Biochemist: The target is interleukin-17C from Salarias fasciatus: MELTLQQIALLLALLSGVRTQRTQPCYAEHELERAAQRKLQHHYPQPAEPAPSAAGGGGACPIDLYAQMLRSSEHNDRSVSPWRYETVSLPDHYPSSYVRAACLCSGCIQINGSKISENFDFNSAALIQNRIFLKRQLCEDGKSYRLVPESVKVEVGCTCKKHFMWRTSSA

The starting minibinder is: GDEEEIERLFREAGERPHIVAVRNLDGTVTILVNGKEVPLPISAEAFLRRAAEVGIVEPLSSNRWGLALSLEQMLEVIREVRAQ

A model of the two together, with the target as the first chain:
Amino acid sequence: MELTLQQIALLLALLSGVRTQRTQPCYAEHELERAAQRKLQHHYPQPAEPAPSAAGGGGACPIDLYAQMLRSSEHNDRSVSPWRYETVSLPDHYPSSYVRAACLCSGCIQINGSKISENFDFNSAALIQNRIFLKRQLCEDGKSYRLVPESVKVEVGCTCKKHFMWRTSSA
Amino acid sequence: GDEEEIERLFREAGERPHIVAVRNLDGTVTILVNGKEVPLPISAEAFLRRAAEVGIVEPLSSNRWGLALSLEQMLEVIREVRAQ
């Protein structure tokens, strides 16, 4: 049996692993979004996202508005640890943004009769869901990119929990 | 001064002050005692960093942390940061 130089080179590359080094495909920059969309659709399906909340609201716990918020059917308005949805930018990722929950209060809302107040024996804390994004990474040629999966912690709501320094008052 | 206002805020908060650090969208840090902003004579970020080093910090979200500090401990952290 006679082997050509090309066949010998291919055999040596296979044996050495030089040609088969595991790298992810490289894409030109203008191809990245389409390639990422295909990878996400096939391997990392994205959850449905709520619409970002309207601007306004500021950083203050919405004590004055809470009675009106209770008319809503939405969890983020009815919770005693209410939240709004906001868009967060993730440069160099696909998707390049996501919607997260932002807690509106530091404590939790308490209703005693007709009085609405913030109860500081509790914390509003984010509920976290891990979600896979694709991050672009420059390839060895310095001009094209591979897509690398990355786990990102996304806040999806808020819960009311006891402060870690808080003790339940039995008195 | 700032220390007098901090003392007032803790006095109003009572036996169990609720202390939260918030990283705002512009990158600045705000410290709240029972929902009221605390004036600090030092960088609030430097304060938060020192508090995290002593292990009295609970993450609440990506940009909020609960702090377990007494008035005296808060003043001590402030003094330590100023001495740097």

Structural biologist: Every structure and outcome here is a prediction, and none rests on a binding measurement.

Biochemist: What happens with asparagine in place of the binder's His18?

Structural biologist: That loop histidine lies against target Ser106, Phe120 and His163 and hydrogen-bonds to Asn123 and the Phe122 backbone. The substitution is a predicted gain and becomes the working design. Asn18 gives up Ser106, keeps the rest and adds a hydrogen bond to the target's Phe120 backbone. A compact amide probably fits these polar groups better than a ring.

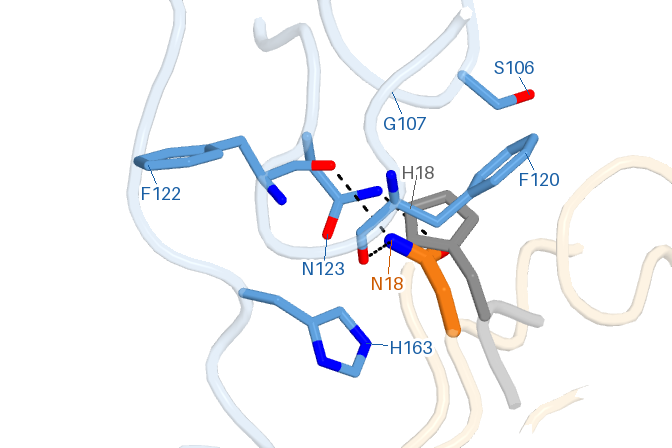
Asparagine in place of His18, with the old side chain gray, the new one orange and target residues, including Phe120, Phe122 and Asn123, blue. Here and below, any dashes link polar atoms that lie close in one sampled model; some don't hold up in repeat predictions, and the text doesn't count them.

Biochemist: How about aspartate in place of binder Arg16, with tyrosine in place of Glu58?

Structural biologist: Arg16, in a loop, rests on target Trp166. Glu58, on a strand, forms a salt bridge with target Lys161 and touches Phe164. Computed binding goes down, so neither is kept. Asp16 meets target Met165 and bonds through its backbone to His163, while binder Ser70 picks up Trp166. Tyr58 retains Phe164 but loses the salt bridge, a plausible cost, though either substitution could be responsible.

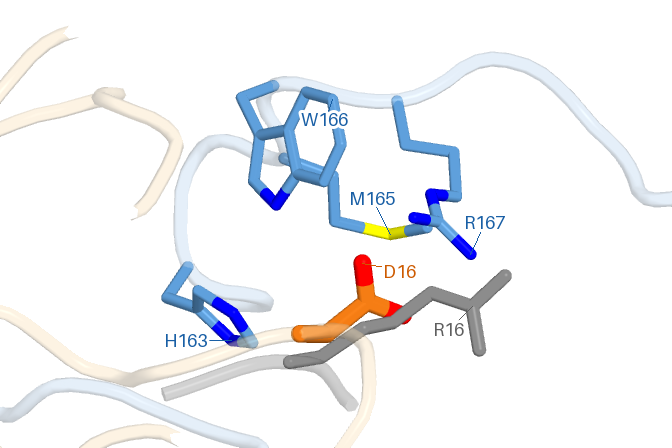
Aspartate in place of Arg16, near target His163, Met165 and Trp166.

Biochemist: And arginine in place of both Asn34 and Ile56 in the binder?

Structural biologist: Loop residue Asn34 contacts target Phe120, and strand residue Ile56 contacts target Phe164. This mutant is predicted to bind more tightly, and both arginines carry forward. Each keeps its aromatic partner, which arginine's long chain and flat tip may suit. Binder Arg16 gains a salt bridge with target Asp121, while binder Arg64 loses its hydrogen bond to target Ser106. The credit cannot be divided between the substitutions.

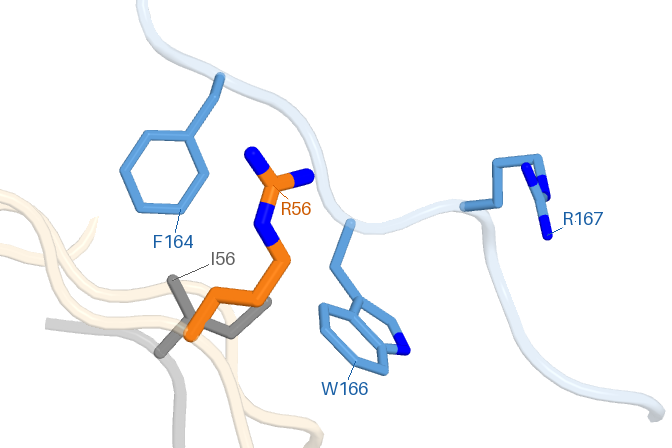
Arginine in place of Ile56, beside target Phe164 and Trp166.

Biochemist: What about isoleucine in place of Val20 and leucine in place of Arg64, both on binder strands?

Structural biologist: Val20 only grazes target Ser106 and Asn123, while Arg64 hydrogen-bonds to the target's Ser124 backbone. The pair brings a large predicted loss and is dropped. Ile20 settles against Ser106, but Leu64 finds no lasting partner. Leucine's side chain cannot hydrogen-bond, which may explain part of the loss.

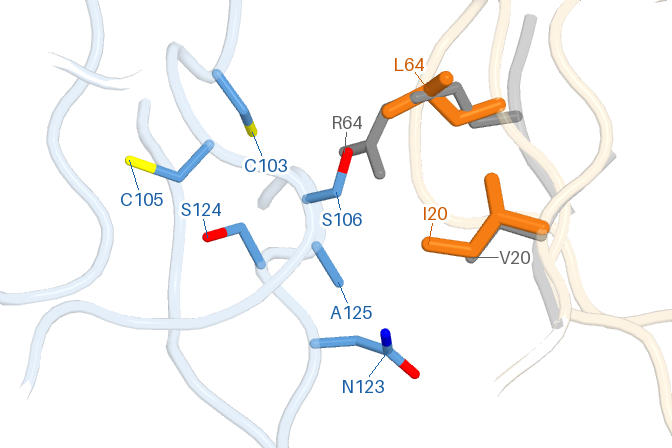
Leucine in place of Arg64 and isoleucine in place of Val20, near target Ser106, Asn123 and Ser124.

Biochemist: Suppose the binder has glutamate in place of Asn18 and alanine in place of Gly35?

Structural biologist: Asn18 hydrogen-bonds to target Phe120, Phe122 and Asn123, and Gly35, in a loop, just brushes Phe120. Computed binding goes down sharply, and the working design stands. No reliable bound arrangement emerges, so any explanation is tentative. Glutamate cannot donate hydrogen bonds as asparagine does, and alanine may strain a loop that needs glycine's flexibility.

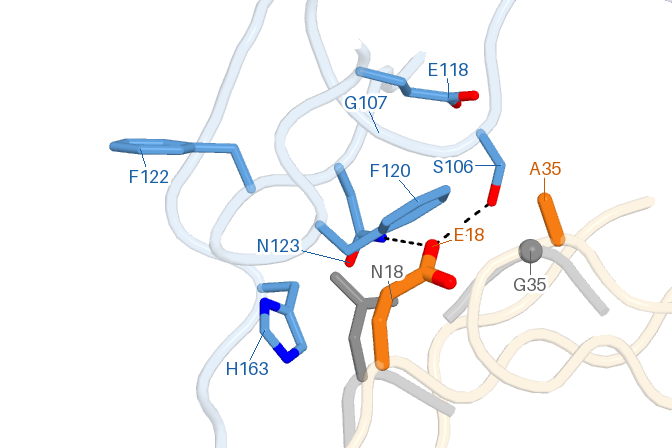
Glutamate in place of Asn18 and alanine in place of Gly35, with target Phe120, Phe122 and Asn123.

Biochemist: And leucine in place of binder Asn18, with tyrosine in place of Glu58?

Structural biologist: Asn18 holds those same hydrogen bonds, and Glu58 pairs with target Lys161. The combination is predicted to be severely damaging and is discarded. Its placement on the target is too uncertain to read contacts from. Stripping polar anchors from two sites at once is a likely cause.

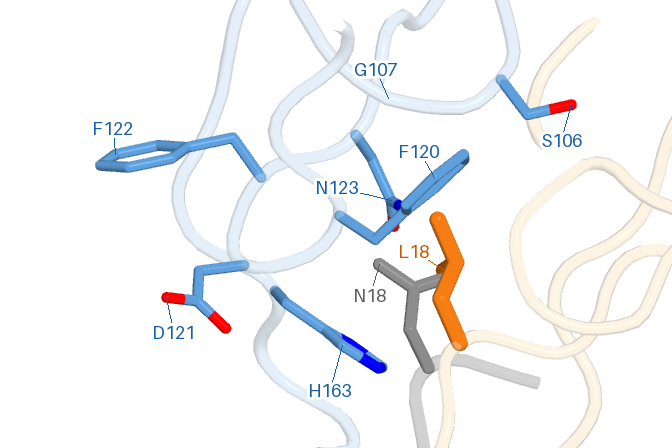
Leucine in place of Asn18, near target Phe120, Phe122 and Asn123.

Biochemist: What does threonine in place of binder Arg56 do, alongside leucine in place of Arg64?

Structural biologist: Arg56 leans on target Phe164, and Arg64 bonds to the target's Ser124 backbone. The mutant is predicted to bind more weakly, so both arginines stay. Thr56 still reaches Phe164, whereas Leu64 merely skims target Cys105. Both mutants containing Leu64 lose ground, suggesting that the polar contact matters, though neither isolates it.

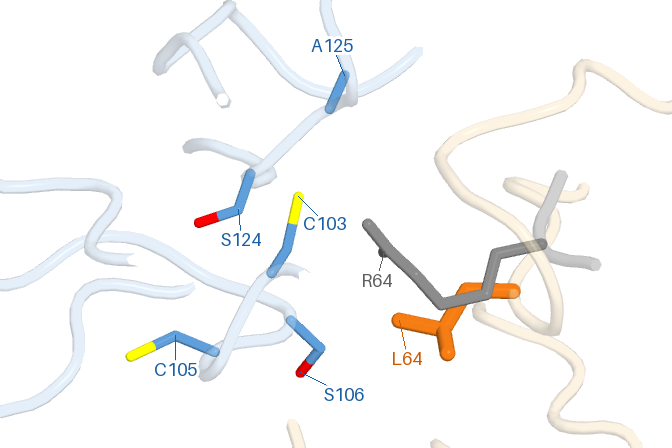
Leucine in place of Arg64, near target Cys105, Ser106 and Ser124.

Biochemist: How does the binder fare with valine in place of Ile19 and histidine in place of Ser62?

Structural biologist: Ile19, on a strand, hardly touches target His163. Ser62, in a loop, hydrogen-bonds to target Glu155 through both side chain and backbone. Computed binding goes up, and both substitutions join the working design. Val19 remains marginal. His62 keeps the Glu155 bonds, adds one to target Arg100 and packs against both residues. A ring that can donate and accept hydrogen bonds plausibly suits this oppositely charged pair, although valine's share is unknown.

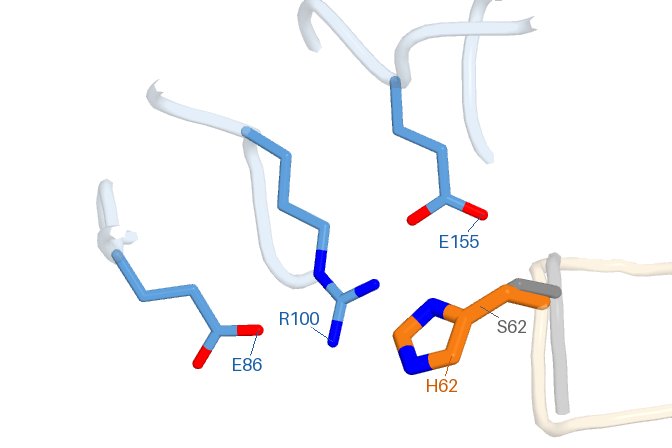
Histidine in place of Ser62, with target Glu86, Arg100 and Glu155.

Biochemist: And aspartate in place of the neighboring binder residue, Asn63?

Structural biologist: That loop asparagine has no consistent contact with the target. The substitution is predicted to be tolerated, with essentially no change, and is not adopted. Asp63 finds no partner either, so its charge probably matters little.

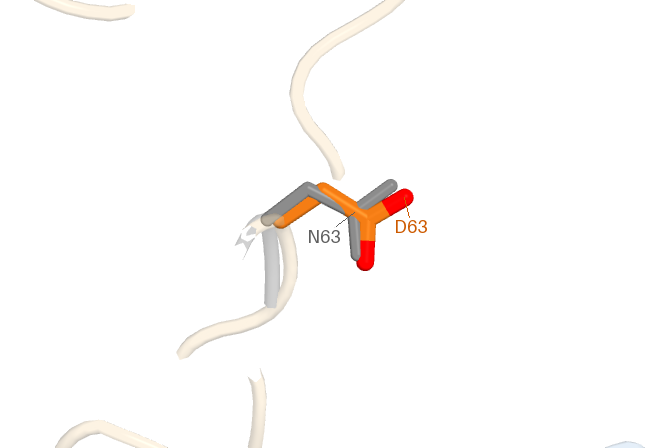
Aspartate in place of Asn63, with no target residue close enough to be drawn.

Biochemist: What about glutamine in place of binder Asn18?

Structural biologist: Asn18 lies against target Phe120 and bonds to Asn123 and the Phe120 and Phe122 backbones. Computed binding stays about level, and asparagine remains. Gln18 keeps the Phe122 and Asn123 bonds, trades the Phe120 bond for bonds to target Ser106 and touches His163. Binder Arg16 loses its salt bridge with target Asp121. Either neutral amide seems able to satisfy this site.

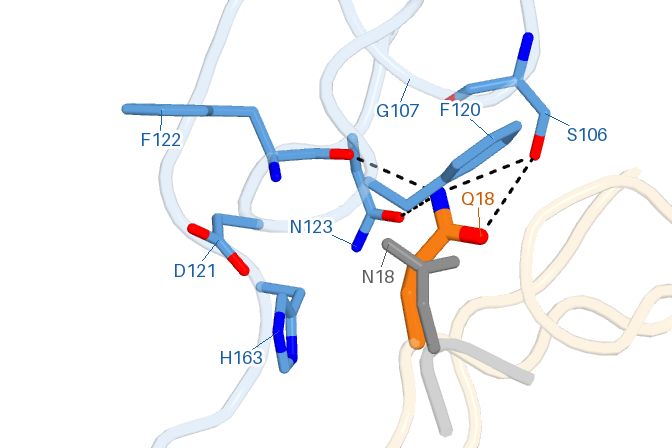
Glutamine in place of Asn18, among target Ser106, Phe120, Phe122 and Asn123.

Biochemist: And valine in place of the binder's Pro17?

Structural biologist: This loop proline sits against target Trp166. There is no clear predicted gain or loss, so it stays. Val17 leaves Trp166 and makes a backbone hydrogen bond to target His163, while binder Arg16 parts from target Asp121. These changes may roughly cancel.

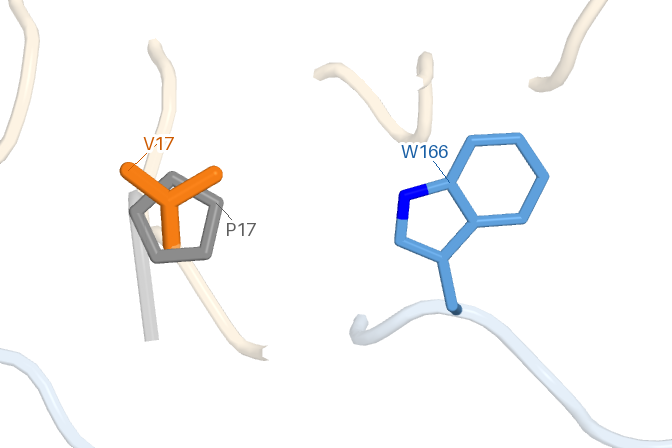
Valine in place of Pro17, beside target Trp166.

Biochemist: What comes of valine in place of binder Gly35, plus glutamate in place of Gln73?

Structural biologist: Gly35 lightly touches target Phe120, and Gln73, on a helix, makes no steady target contact. The predicted loss is large, and both substitutions are rejected. The complex has no trustworthy pose. Both mutants that give position 35 a side chain behave this way, hinting that the loop needs glycine, but each carries a second substitution.

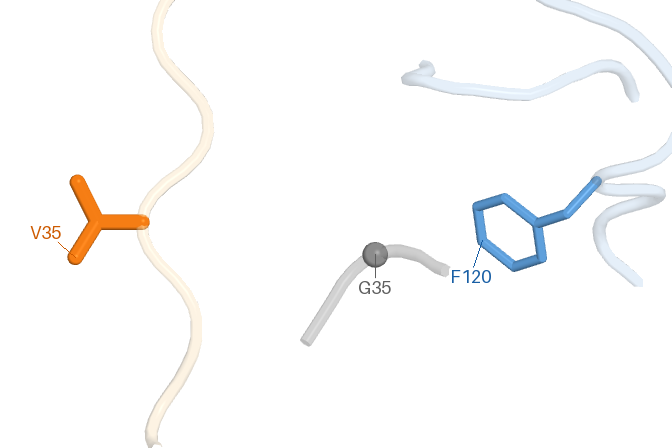
Valine in place of Gly35, laid onto the earlier design's pose near target Phe120.

Biochemist: How about glutamate in place of Arg56 and aspartate in place of Pro59, on the same binder strand?

Structural biologist: Arg56 contacts target Phe164, while Pro59 barely reaches target Lys161. Computed binding hardly moves, and the working design is unchanged. Both new residues keep those contacts, and binder Arg34 gains a salt bridge with target Asp121 and a bond to the Phe120 backbone. Positive charge therefore seems dispensable at position 56, unless the other changes compensate.

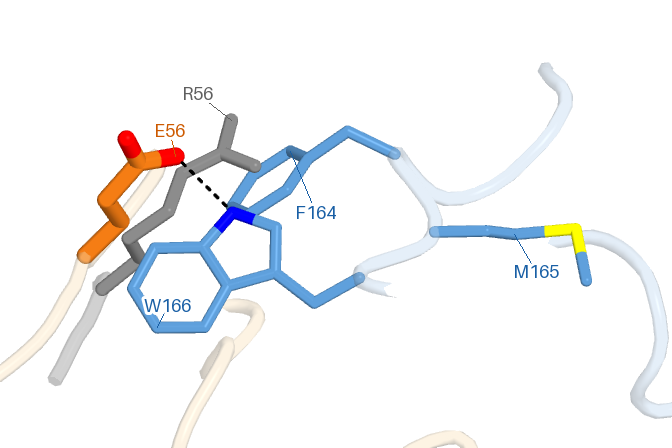
Glutamate in place of Arg56, near target Phe164, Met165 and Trp166.

Biochemist: And glutamate in place of binder Asn18 on its own?

Structural biologist: Asn18 bonds to target Asn123 and the Phe120 and Phe122 backbones. Glutamate is predicted to be damaging and is not kept. It holds Asn123 and packs against target Phe120 and His163, but loses both backbone bonds. Binder Arg34 takes over target Asp121 from Arg16, which bonds to the target's Trp166 backbone. Since similarly sized glutamine is tolerated, the likely problem is a negative charge with no hydrogen to offer backbone carbonyls.

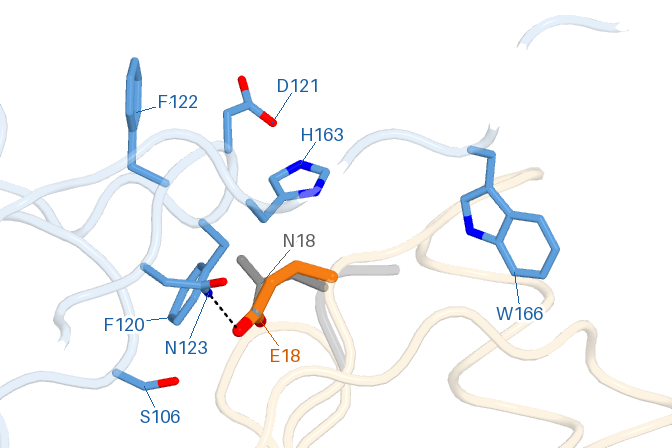
Glutamate in place of Asn18, with target Phe120, Phe122, Asn123 and His163.

Biochemist: What about methionine in place of binder Arg56, with lysine in place of Ser61?

Structural biologist: Arg56 rests on target Phe164, and Ser61, on the same strand, grazes target Ala126 and Glu155. Weaker binding is predicted, so neither carries forward. The binder shifts, Met56 loses steady contact and Lys61 meets target Cys103. Among other rearrangements, binder Asn18 loses its packing on target Phe120 and its bond to Phe122. The longer lysine may displace the binder, but methionine could also contribute.

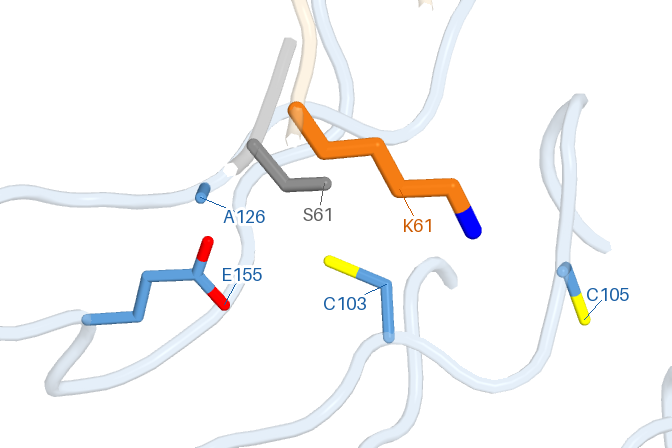
Lysine in place of Ser61, near target Cys103, Ala126 and Glu155.

Biochemist: And tryptophan in place of the binder's Arg34?

Structural biologist: Arg34 lies against target Phe120. The substitution is predicted to be advantageous and enters the working design. Trp34 spans target Phe120 and His163, its broad ring probably covering this aromatic patch better. The pose shifts too: binder Arg56 reaches target Thr168, and binder His62 reaches target Ala102. Binder Arg16 exchanges its Asp121 salt bridge for a backbone bond to target His163, and binder Asn18 loses its bond to target Phe122.

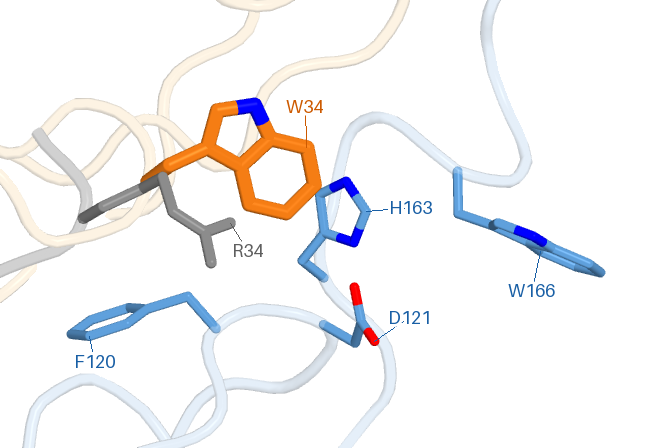
Tryptophan in place of Arg34, with target Phe120 and His163.

Biochemist: What does tyrosine in place of binder Pro17 do?

Structural biologist: Pro17 now only skims target His163 and Met165. Computed binding goes down, and proline stays. Tyr17 packs against both, and binder Asn18 and Arg64 gain bonds to the target backbone. However, binder Trp34 and Arg16 lose their contacts with target His163, and Asn18 stops packing on target Phe120. The bulky ring may gain its contacts at its neighbors' expense.

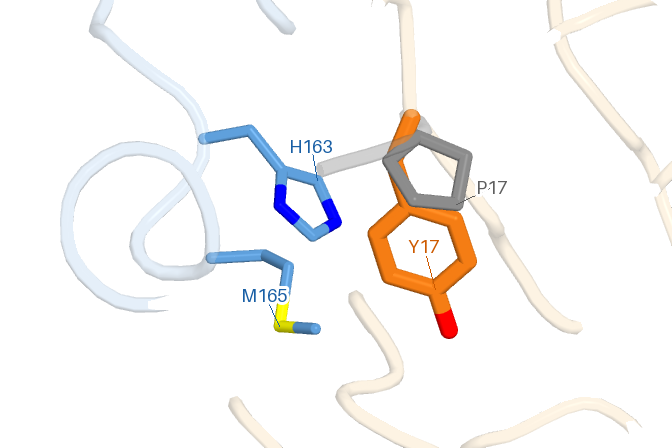
Tyrosine in place of Pro17, beside target His163 and Met165.

Biochemist: Which design is best overall?

Structural biologist: The one carrying Asn18, Val19, Trp34, Arg56 and His62. It is predicted to bind far more tightly than the starting design, with a confidently modelled interface: GDEEEIERLFREAGERPNVVAVRNLDGTVTILVWGKEVPLPISAEAFLRRAAEVGRVEPLSHNRWGLALSLEQMLEVIREVRAQ

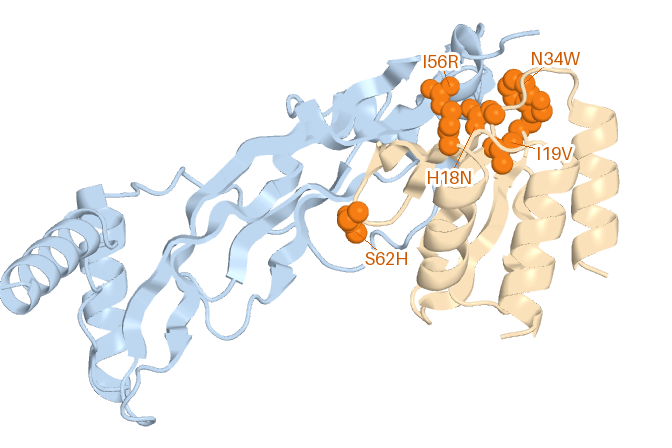
The whole final complex, with the target pale blue, the binder pale orange and side chains that differ from the start as orange spheres.

Biochemist: So what does this target want from a binder?

Structural biologist: The predictions favor a neutral amide at binder position 18, hydrogen-bonding to target Asn123 and nearby backbone, and tryptophan at 34, covering target Phe120 and His163. Histidine at 62 appears to suit target Arg100 and Glu155. They also support keeping binder Glu58 paired with target Lys161 and binder Arg64 bonded near target Ser106, though those substitutions come only in pairs.

Binder position 56 packs on target Phe164, apparently with either charge. Binder Leu60 bonds backbone to backbone with target Ala126, and binder Ala68 sits against target Phe164 and Met165, but neither is varied.

The predictions argue against glutamate at binder position 18 and tyrosine at 17. Less certainly, they disfavor leucine at 18 or 64, tyrosine at 58, lysine at 61 and any replacement of Gly35.